Side-chain changes in a nanobody against bacterial ribosomal protein bL21

A binder at this site on bL21, a protein of the bacterial large ribosomal subunit, faces mixed chemistry. Strands and adjoining loops present aliphatic and aromatic side chains beside polar and charged ones, so covering the first kind risks stripping water from the second. The binder here is a 118-residue nanobody. All structures and binding outcomes below are inferred by computation, and none is measured.

Target sequence: MYAIVESGGKQYKVQEGELFRVELLKSEEGSTLDISDVLAVVDGDNFKFGTPRVEGAKVVCSVLKHDKAKKILVFKYKPKKNYRRKQGHRQPYTLLKVEKIEA

Starting nanobody: EVQLVESGGGLVQPGGSLRLSCAASGYSISRLMVGWYRQAPGKGREFVAAISTAGFTLYADSVKGRFTISRDNSKNTVYLQMNSLRAEDTAVYYCAAVDPYSESEIYWGQGTQVTVSS

Residues are numbered sequentially along each chain, not by an antibody scheme. In the starting model, CDR2 lies against target Ile4, Gln11, Tyr12 and Lys13, and joins the framework in covering target Val42 and Phe47. CDR1 and CDR3 meet at target Phe49. Each mutant is made from the best nanobody so far, the incumbent, and replaces it only if predicted to bind better.

1. Relative to the starting design, Phe56→Val/Pro100→Thr/Tyr101→Asn/Ser104→Gln makes the nanobody a poorer predicted binder. Beforehand, Phe56 in CDR2 rests on target Gln11, Tyr12 and Lys13. In CDR3, Pro100 has a backbone hydrogen bond with target Arg53, Tyr101 hydrogen-bonds to target Glu6 and Gln11, and Ser104 grazes target Thr51. The mutant cannot be placed reliably. Losing two aromatic rings may matter, but no change is isolated.

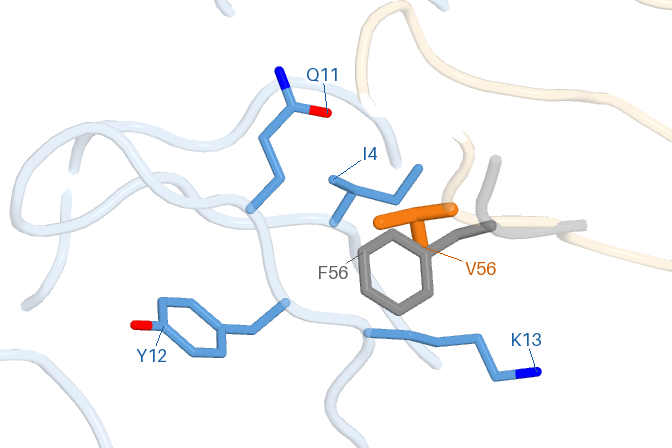
Phe56→Val near target Ile4, Gln11, Tyr12 and Lys13, with the old side chain gray, the new one orange and target residues blue. In every panel, a dashed line is a polar contact in that particular model; a bond that most other predictions lack is treated as absent in the text.

2. In predicted binding, the Glu103→Asn mutant is essentially unchanged. This CDR3 residue only brushes target Pro52 in either form, so its charge appears to count for little in this background.

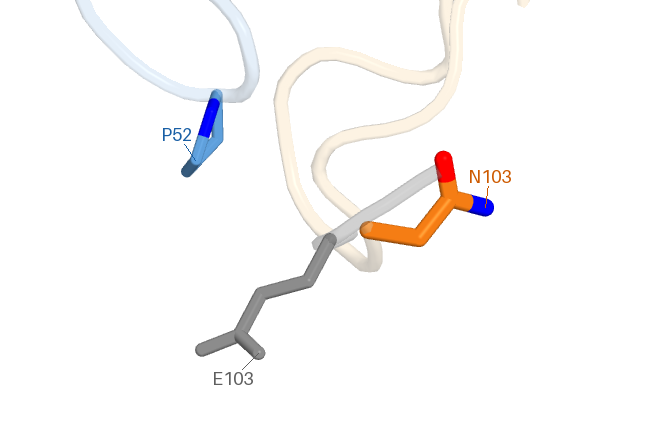
Glu103→Asn beside target Pro52.

3. The modeled complex suggests that Phe56→Met loosens binding. Methionine lies against target Ile4 and Gln11 but gives up the ring's contacts with target Tyr12 and Lys13, and new packing of binder Glu103 on target Pro52 does not compensate. A broad, rigid ring probably covers this strand better than a flexible chain.

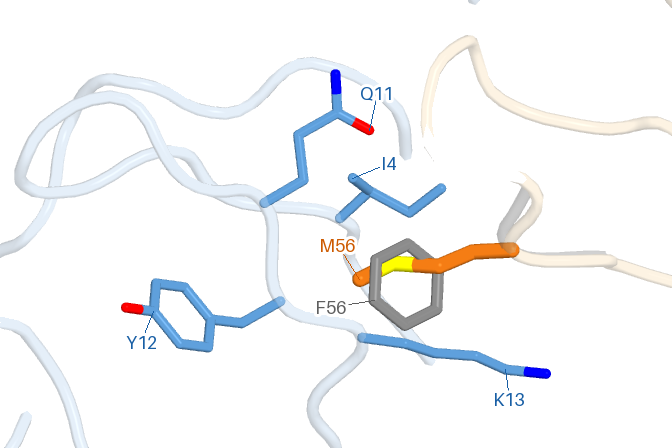
Phe56→Met with target Ile4, Gln11, Tyr12 and Lys13.

4. It would seem that Phe56→Tyr/Leu58→Lys/Tyr101→Phe/Ser104→Thr leaves predicted affinity far lower. No dependable binding geometry emerges. Leu58 in CDR2 normally sits among target Ile4, Lys13, Val42 and Phe47, where lysine would bring charge into nonpolar surroundings beside another positive residue. Phe101 also lacks the hydroxyl suited to bonding with target Glu6 and Gln11. Both explanations are plausible, but the four changes cannot be separated.

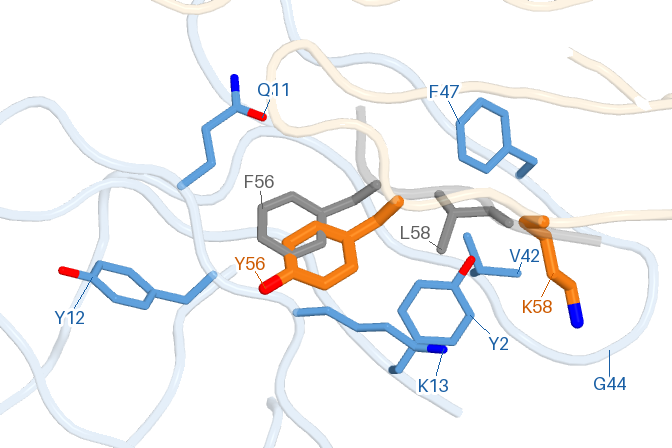
Leu58→Lys and Phe56→Tyr with target Tyr2, Gln11, Tyr12, Lys13, Val42, Gly44 and Phe47.

5. On evaluation, Ile106→Met is predicted to bind about as strongly as the incumbent. Either CDR3 side chain rests on target Phe49, which binder Ala50 now also reaches. The ring seems to accept more than one shape of hydrophobic partner.

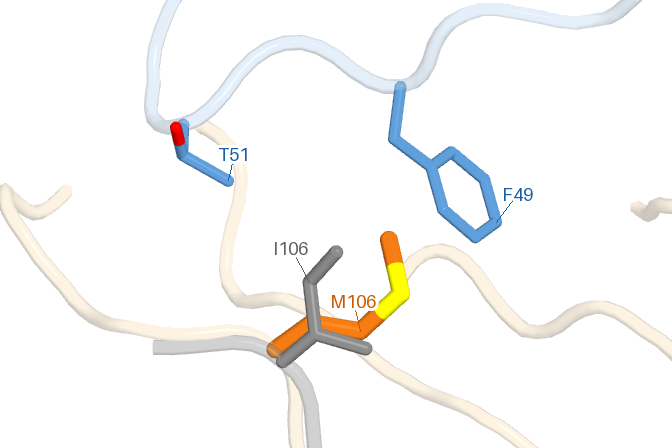
Ile106→Met beside target Phe49 and Thr51.

6. If Tyr59→Asn is tested, it is expected to come out ahead of the incumbent. This CDR2 position only skims target Val42 and Gly44 before and after, while binder Ser52 gains packing against target Ile4. A small adjustment of the loop is possible, but the direct contacts do not explain the gain. Asn59 is carried forward.

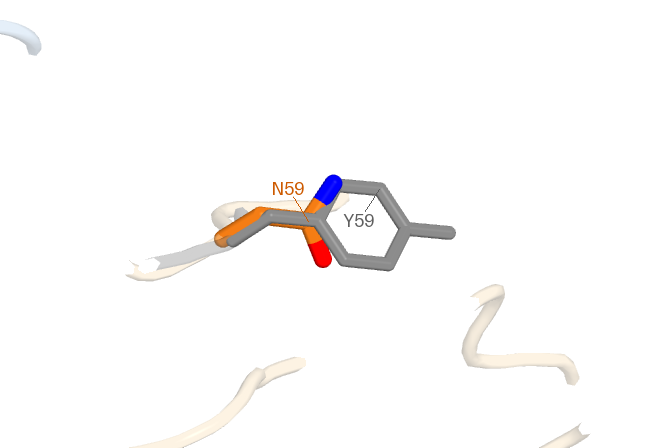
Tyr59→Asn, with no target residue close enough to draw.

7. Relative to the new incumbent, Ser102→Arg gives a roughly equivalent predicted binder. Serine in CDR3 grazes target Pro52, whereas arginine finds no lasting partner and probably faces solvent.

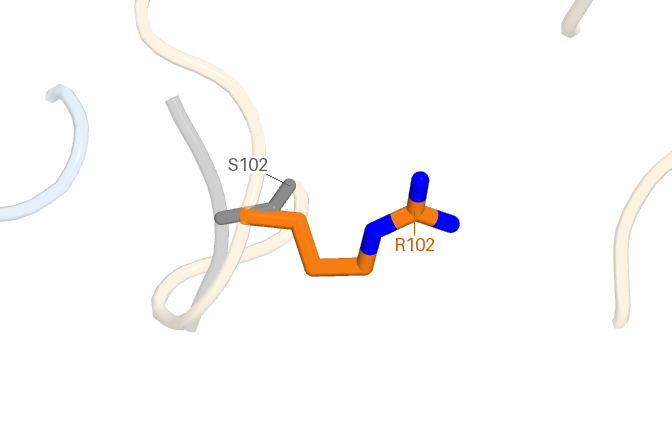
Ser102→Arg, with no target residue within drawing range.

8. In computed binding, the Ala96→Ser mutant is severely impaired. Both residues, at the base of CDR3, hardly reach target Phe49. Elsewhere, however, binder Ser52, Val98 and Ile106 lose their packing on target Ile4, Thr51 and Phe49, respectively. The added hydroxyl may disturb the footing of the loop and so shift the wider interface.

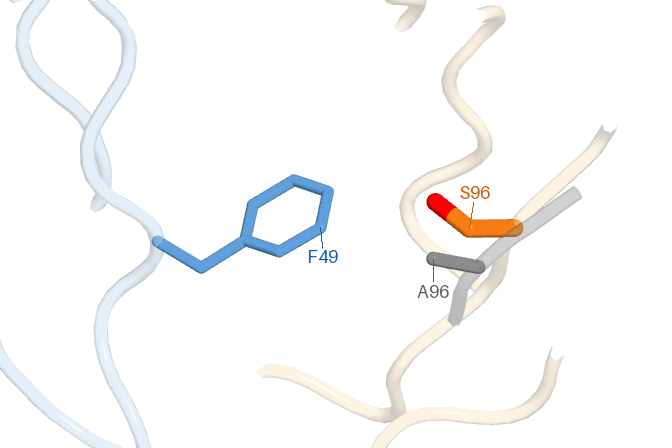
Ala96→Ser near target Phe49.

9. The modeled complex suggests that Pro100→Ile tightens binding. The backbone hydrogen bond with target Arg53 persists, while binder Tyr101 loses its hydrogen bond and packing with target Glu6, and binder Ile106 leaves target Thr51. These contacts do not account for the improvement, although release of proline's backbone constraint may contribute. Ile100 joins Asn59 in the incumbent.

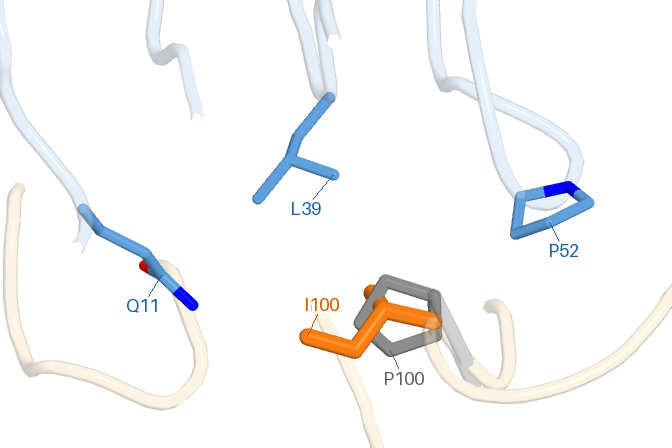
Pro100→Ile with target Gln11, Leu39 and Pro52.

10. It would seem that Glu103→Asn, made in this background, leaves predicted affinity lower. Both side chains remain at the fringe of target Thr51 and Pro52, and binder Tyr37 gains contact with target Phe47, so the cause is not evident. The same change is neutral in mutant 2, which suggests that its effect depends on the surrounding sequence.

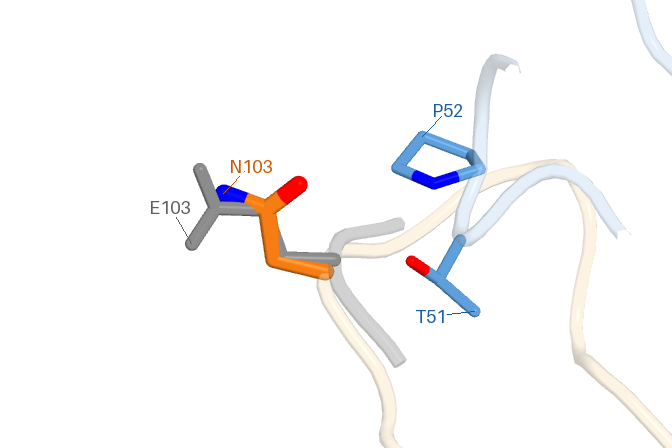
Glu103→Asn beside target Thr51 and Pro52.

11. On evaluation, Thr53→Leu is predicted to bind far more weakly than the incumbent. Thr53 in CDR2 hydrogen-bonds to target Gln11, and the mutant has no reliably modeled position on the target. Leucine removes a hydroxyl and adds bulk, probably a poor match for the glutamine amide.

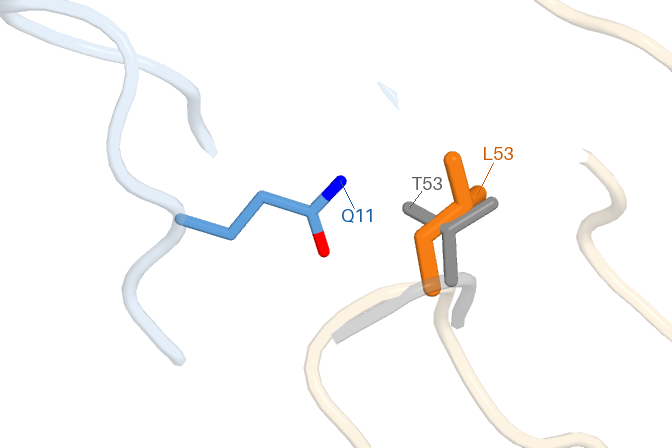
Thr53→Leu beside target Gln11.

12. If Val34→Phe is tested, it is expected to finish about level with the incumbent. This CDR1 position has only marginal contact with target Phe49, and the larger ring does not develop it into real packing.

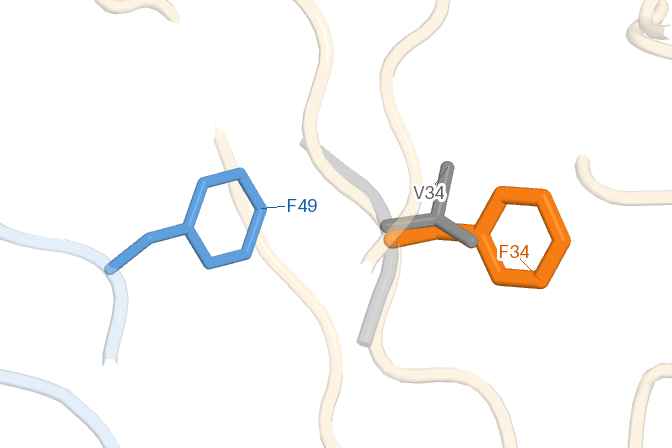
Val34→Phe near target Phe49.

13. Relative to the incumbent, Ile106→Ala makes the nanobody a much poorer predicted binder. Isoleucine leans on target Phe49, whereas alanine keeps no stable target contact. Since methionine is tolerated, the likely requirement is enough nonpolar reach to meet the ring.

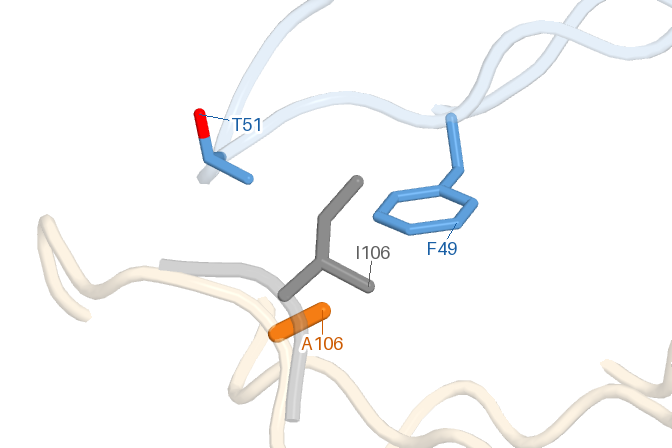
Ile106→Ala beside target Phe49 and Thr51.

14. In predicted binding, the Ser28→Thr/Val34→Thr/Leu58→Met/Glu103→Asn mutant is improved. Met58 retains leucine's contacts with target Ile4, Val42 and Phe47 and exchanges target Lys13 for Tyr2. Thr28 and Thr34 in CDR1, like Asn103, have no persistent target contact. Binder Asn59 gains a backbone hydrogen bond with target Tyr2, and binder Ile100 settles onto target Leu39 and Gly50. Meanwhile binder Met33 leaves target Leu39 and Ala40, and binder Tyr37 leaves target Phe49. Flexible, nonpolar methionine may fit its patch well, but no single change can take the credit. All four are carried forward.

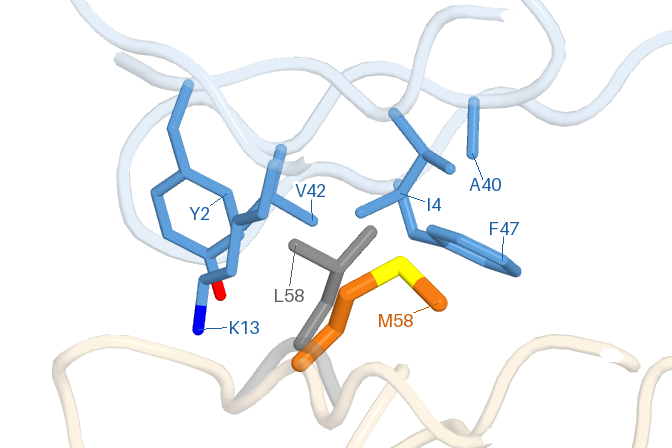
Leu58→Met among target Tyr2, Ile4, Lys13, Ala40, Val42 and Phe47.

15. The modeled complex suggests that Ser102→Ala does not appreciably alter binding. Neither residue holds a target contact, consistent with the earlier tolerance of arginine here.

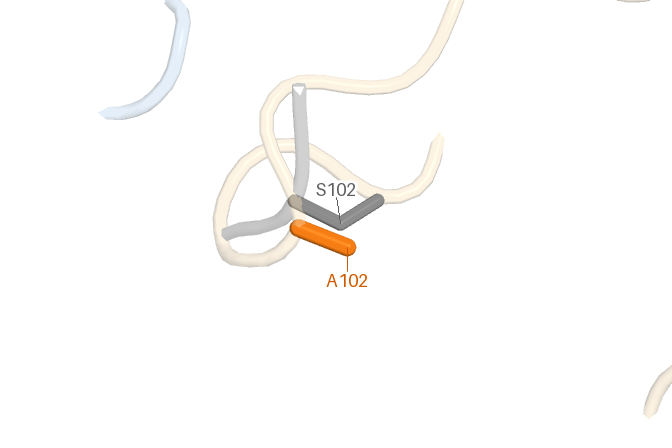
Ser102→Ala, with no target residue near enough to show.

16. It would seem that Ile100→Tyr leaves predicted affinity far lower. Tyrosine keeps the packing on target Leu39, Gly50 and Pro52 and adds a hydrogen bond to that leucine's backbone, while binder Ser104 gains contact with target Thr51. The contacts therefore do not explain the loss. Accommodating the larger ring may strain the loop.

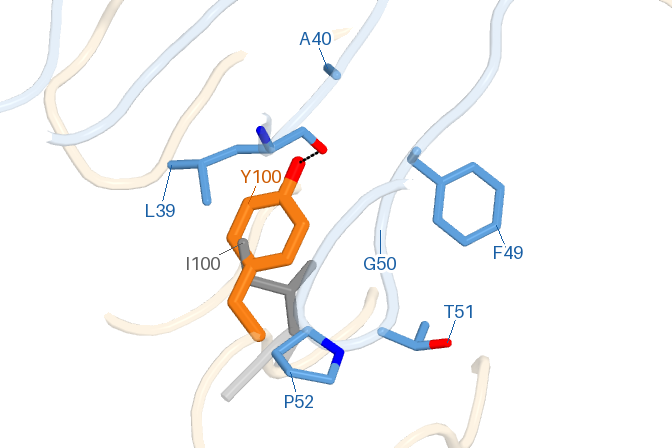
Ile100→Tyr with target Leu39, Ala40, Phe49, Gly50, Thr51 and Pro52.

17. On evaluation, Ile106→Val is predicted to bind about as strongly as the incumbent. Valine is one carbon smaller yet still meets target Phe49, supporting the idea that this contact matters more than the exact side chain. Ile106 stays.

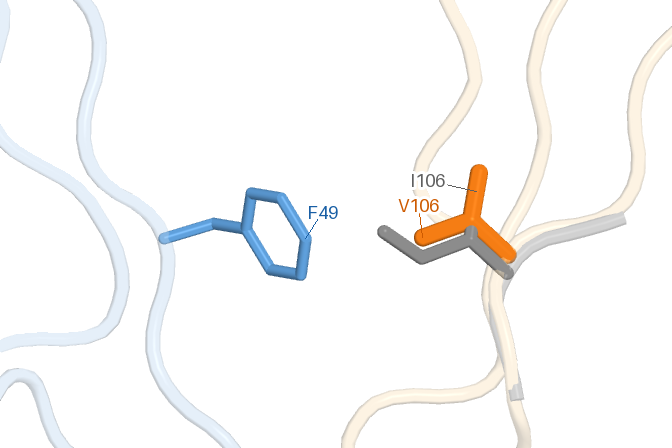
Ile106→Val beside target Phe49.

The best design overall is mutant 14, which carries Ser28→Thr/Val34→Thr/Leu58→Met/Tyr59→Asn/Pro100→Ile/Glu103→Asn. It is predicted to bind far better than the starting nanobody, and its interface is modeled with confidence.

Final nanobody: EVQLVESGGGLVQPGGSLRLSCAASGYTISRLMTGWYRQAPGKGREFVAAISTAGFTMNADSVKGRFTISRDNSKNTVYLQMNSLRAEDTAVYYCAAVDIYSNSEIYWGQGTQVTVSS

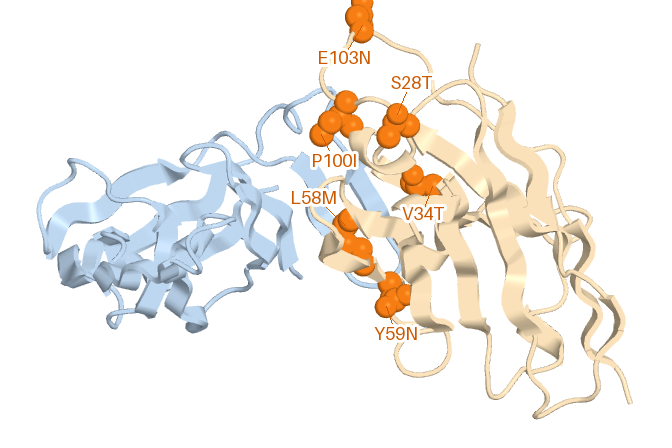
The whole final complex, with the target pale blue, the binder pale orange and side chains that differ from the start as orange spheres.

The predictions favor a CDR2 that pairs nonpolar coverage with small hydrogen-bonding groups. Binder Phe56 spans target Ile4 and Gln11 through Lys13, and is preferred to methionine. Binder position 58 appears suited to leucine or methionine, which covers target Val42 and Phe47 alongside the nanobody's own Phe47. Binder Ser52 and Thr53 bond to target Gln11, and framework residues 60 to 62 engage the target loop at Gly44 and Asp45. Asparagine is favored over tyrosine at binder position 59.

In CDR3, the predictions favor alanine at 96, isoleucine at 100 against target Leu39, Gly50 and Pro52, and isoleucine, valine or methionine at 106 against target Phe49. Binder Val98 shares that ring, Tyr101 bonds to target Glu6 in the final model, and binder position 102 is permissive. The single changes most strongly disfavored are leucine at 53, serine at 96, tyrosine at 100 and alanine at 106. Lysine at 58 and replacement of Tyr101 also merit caution, although they appear only in combination with other changes.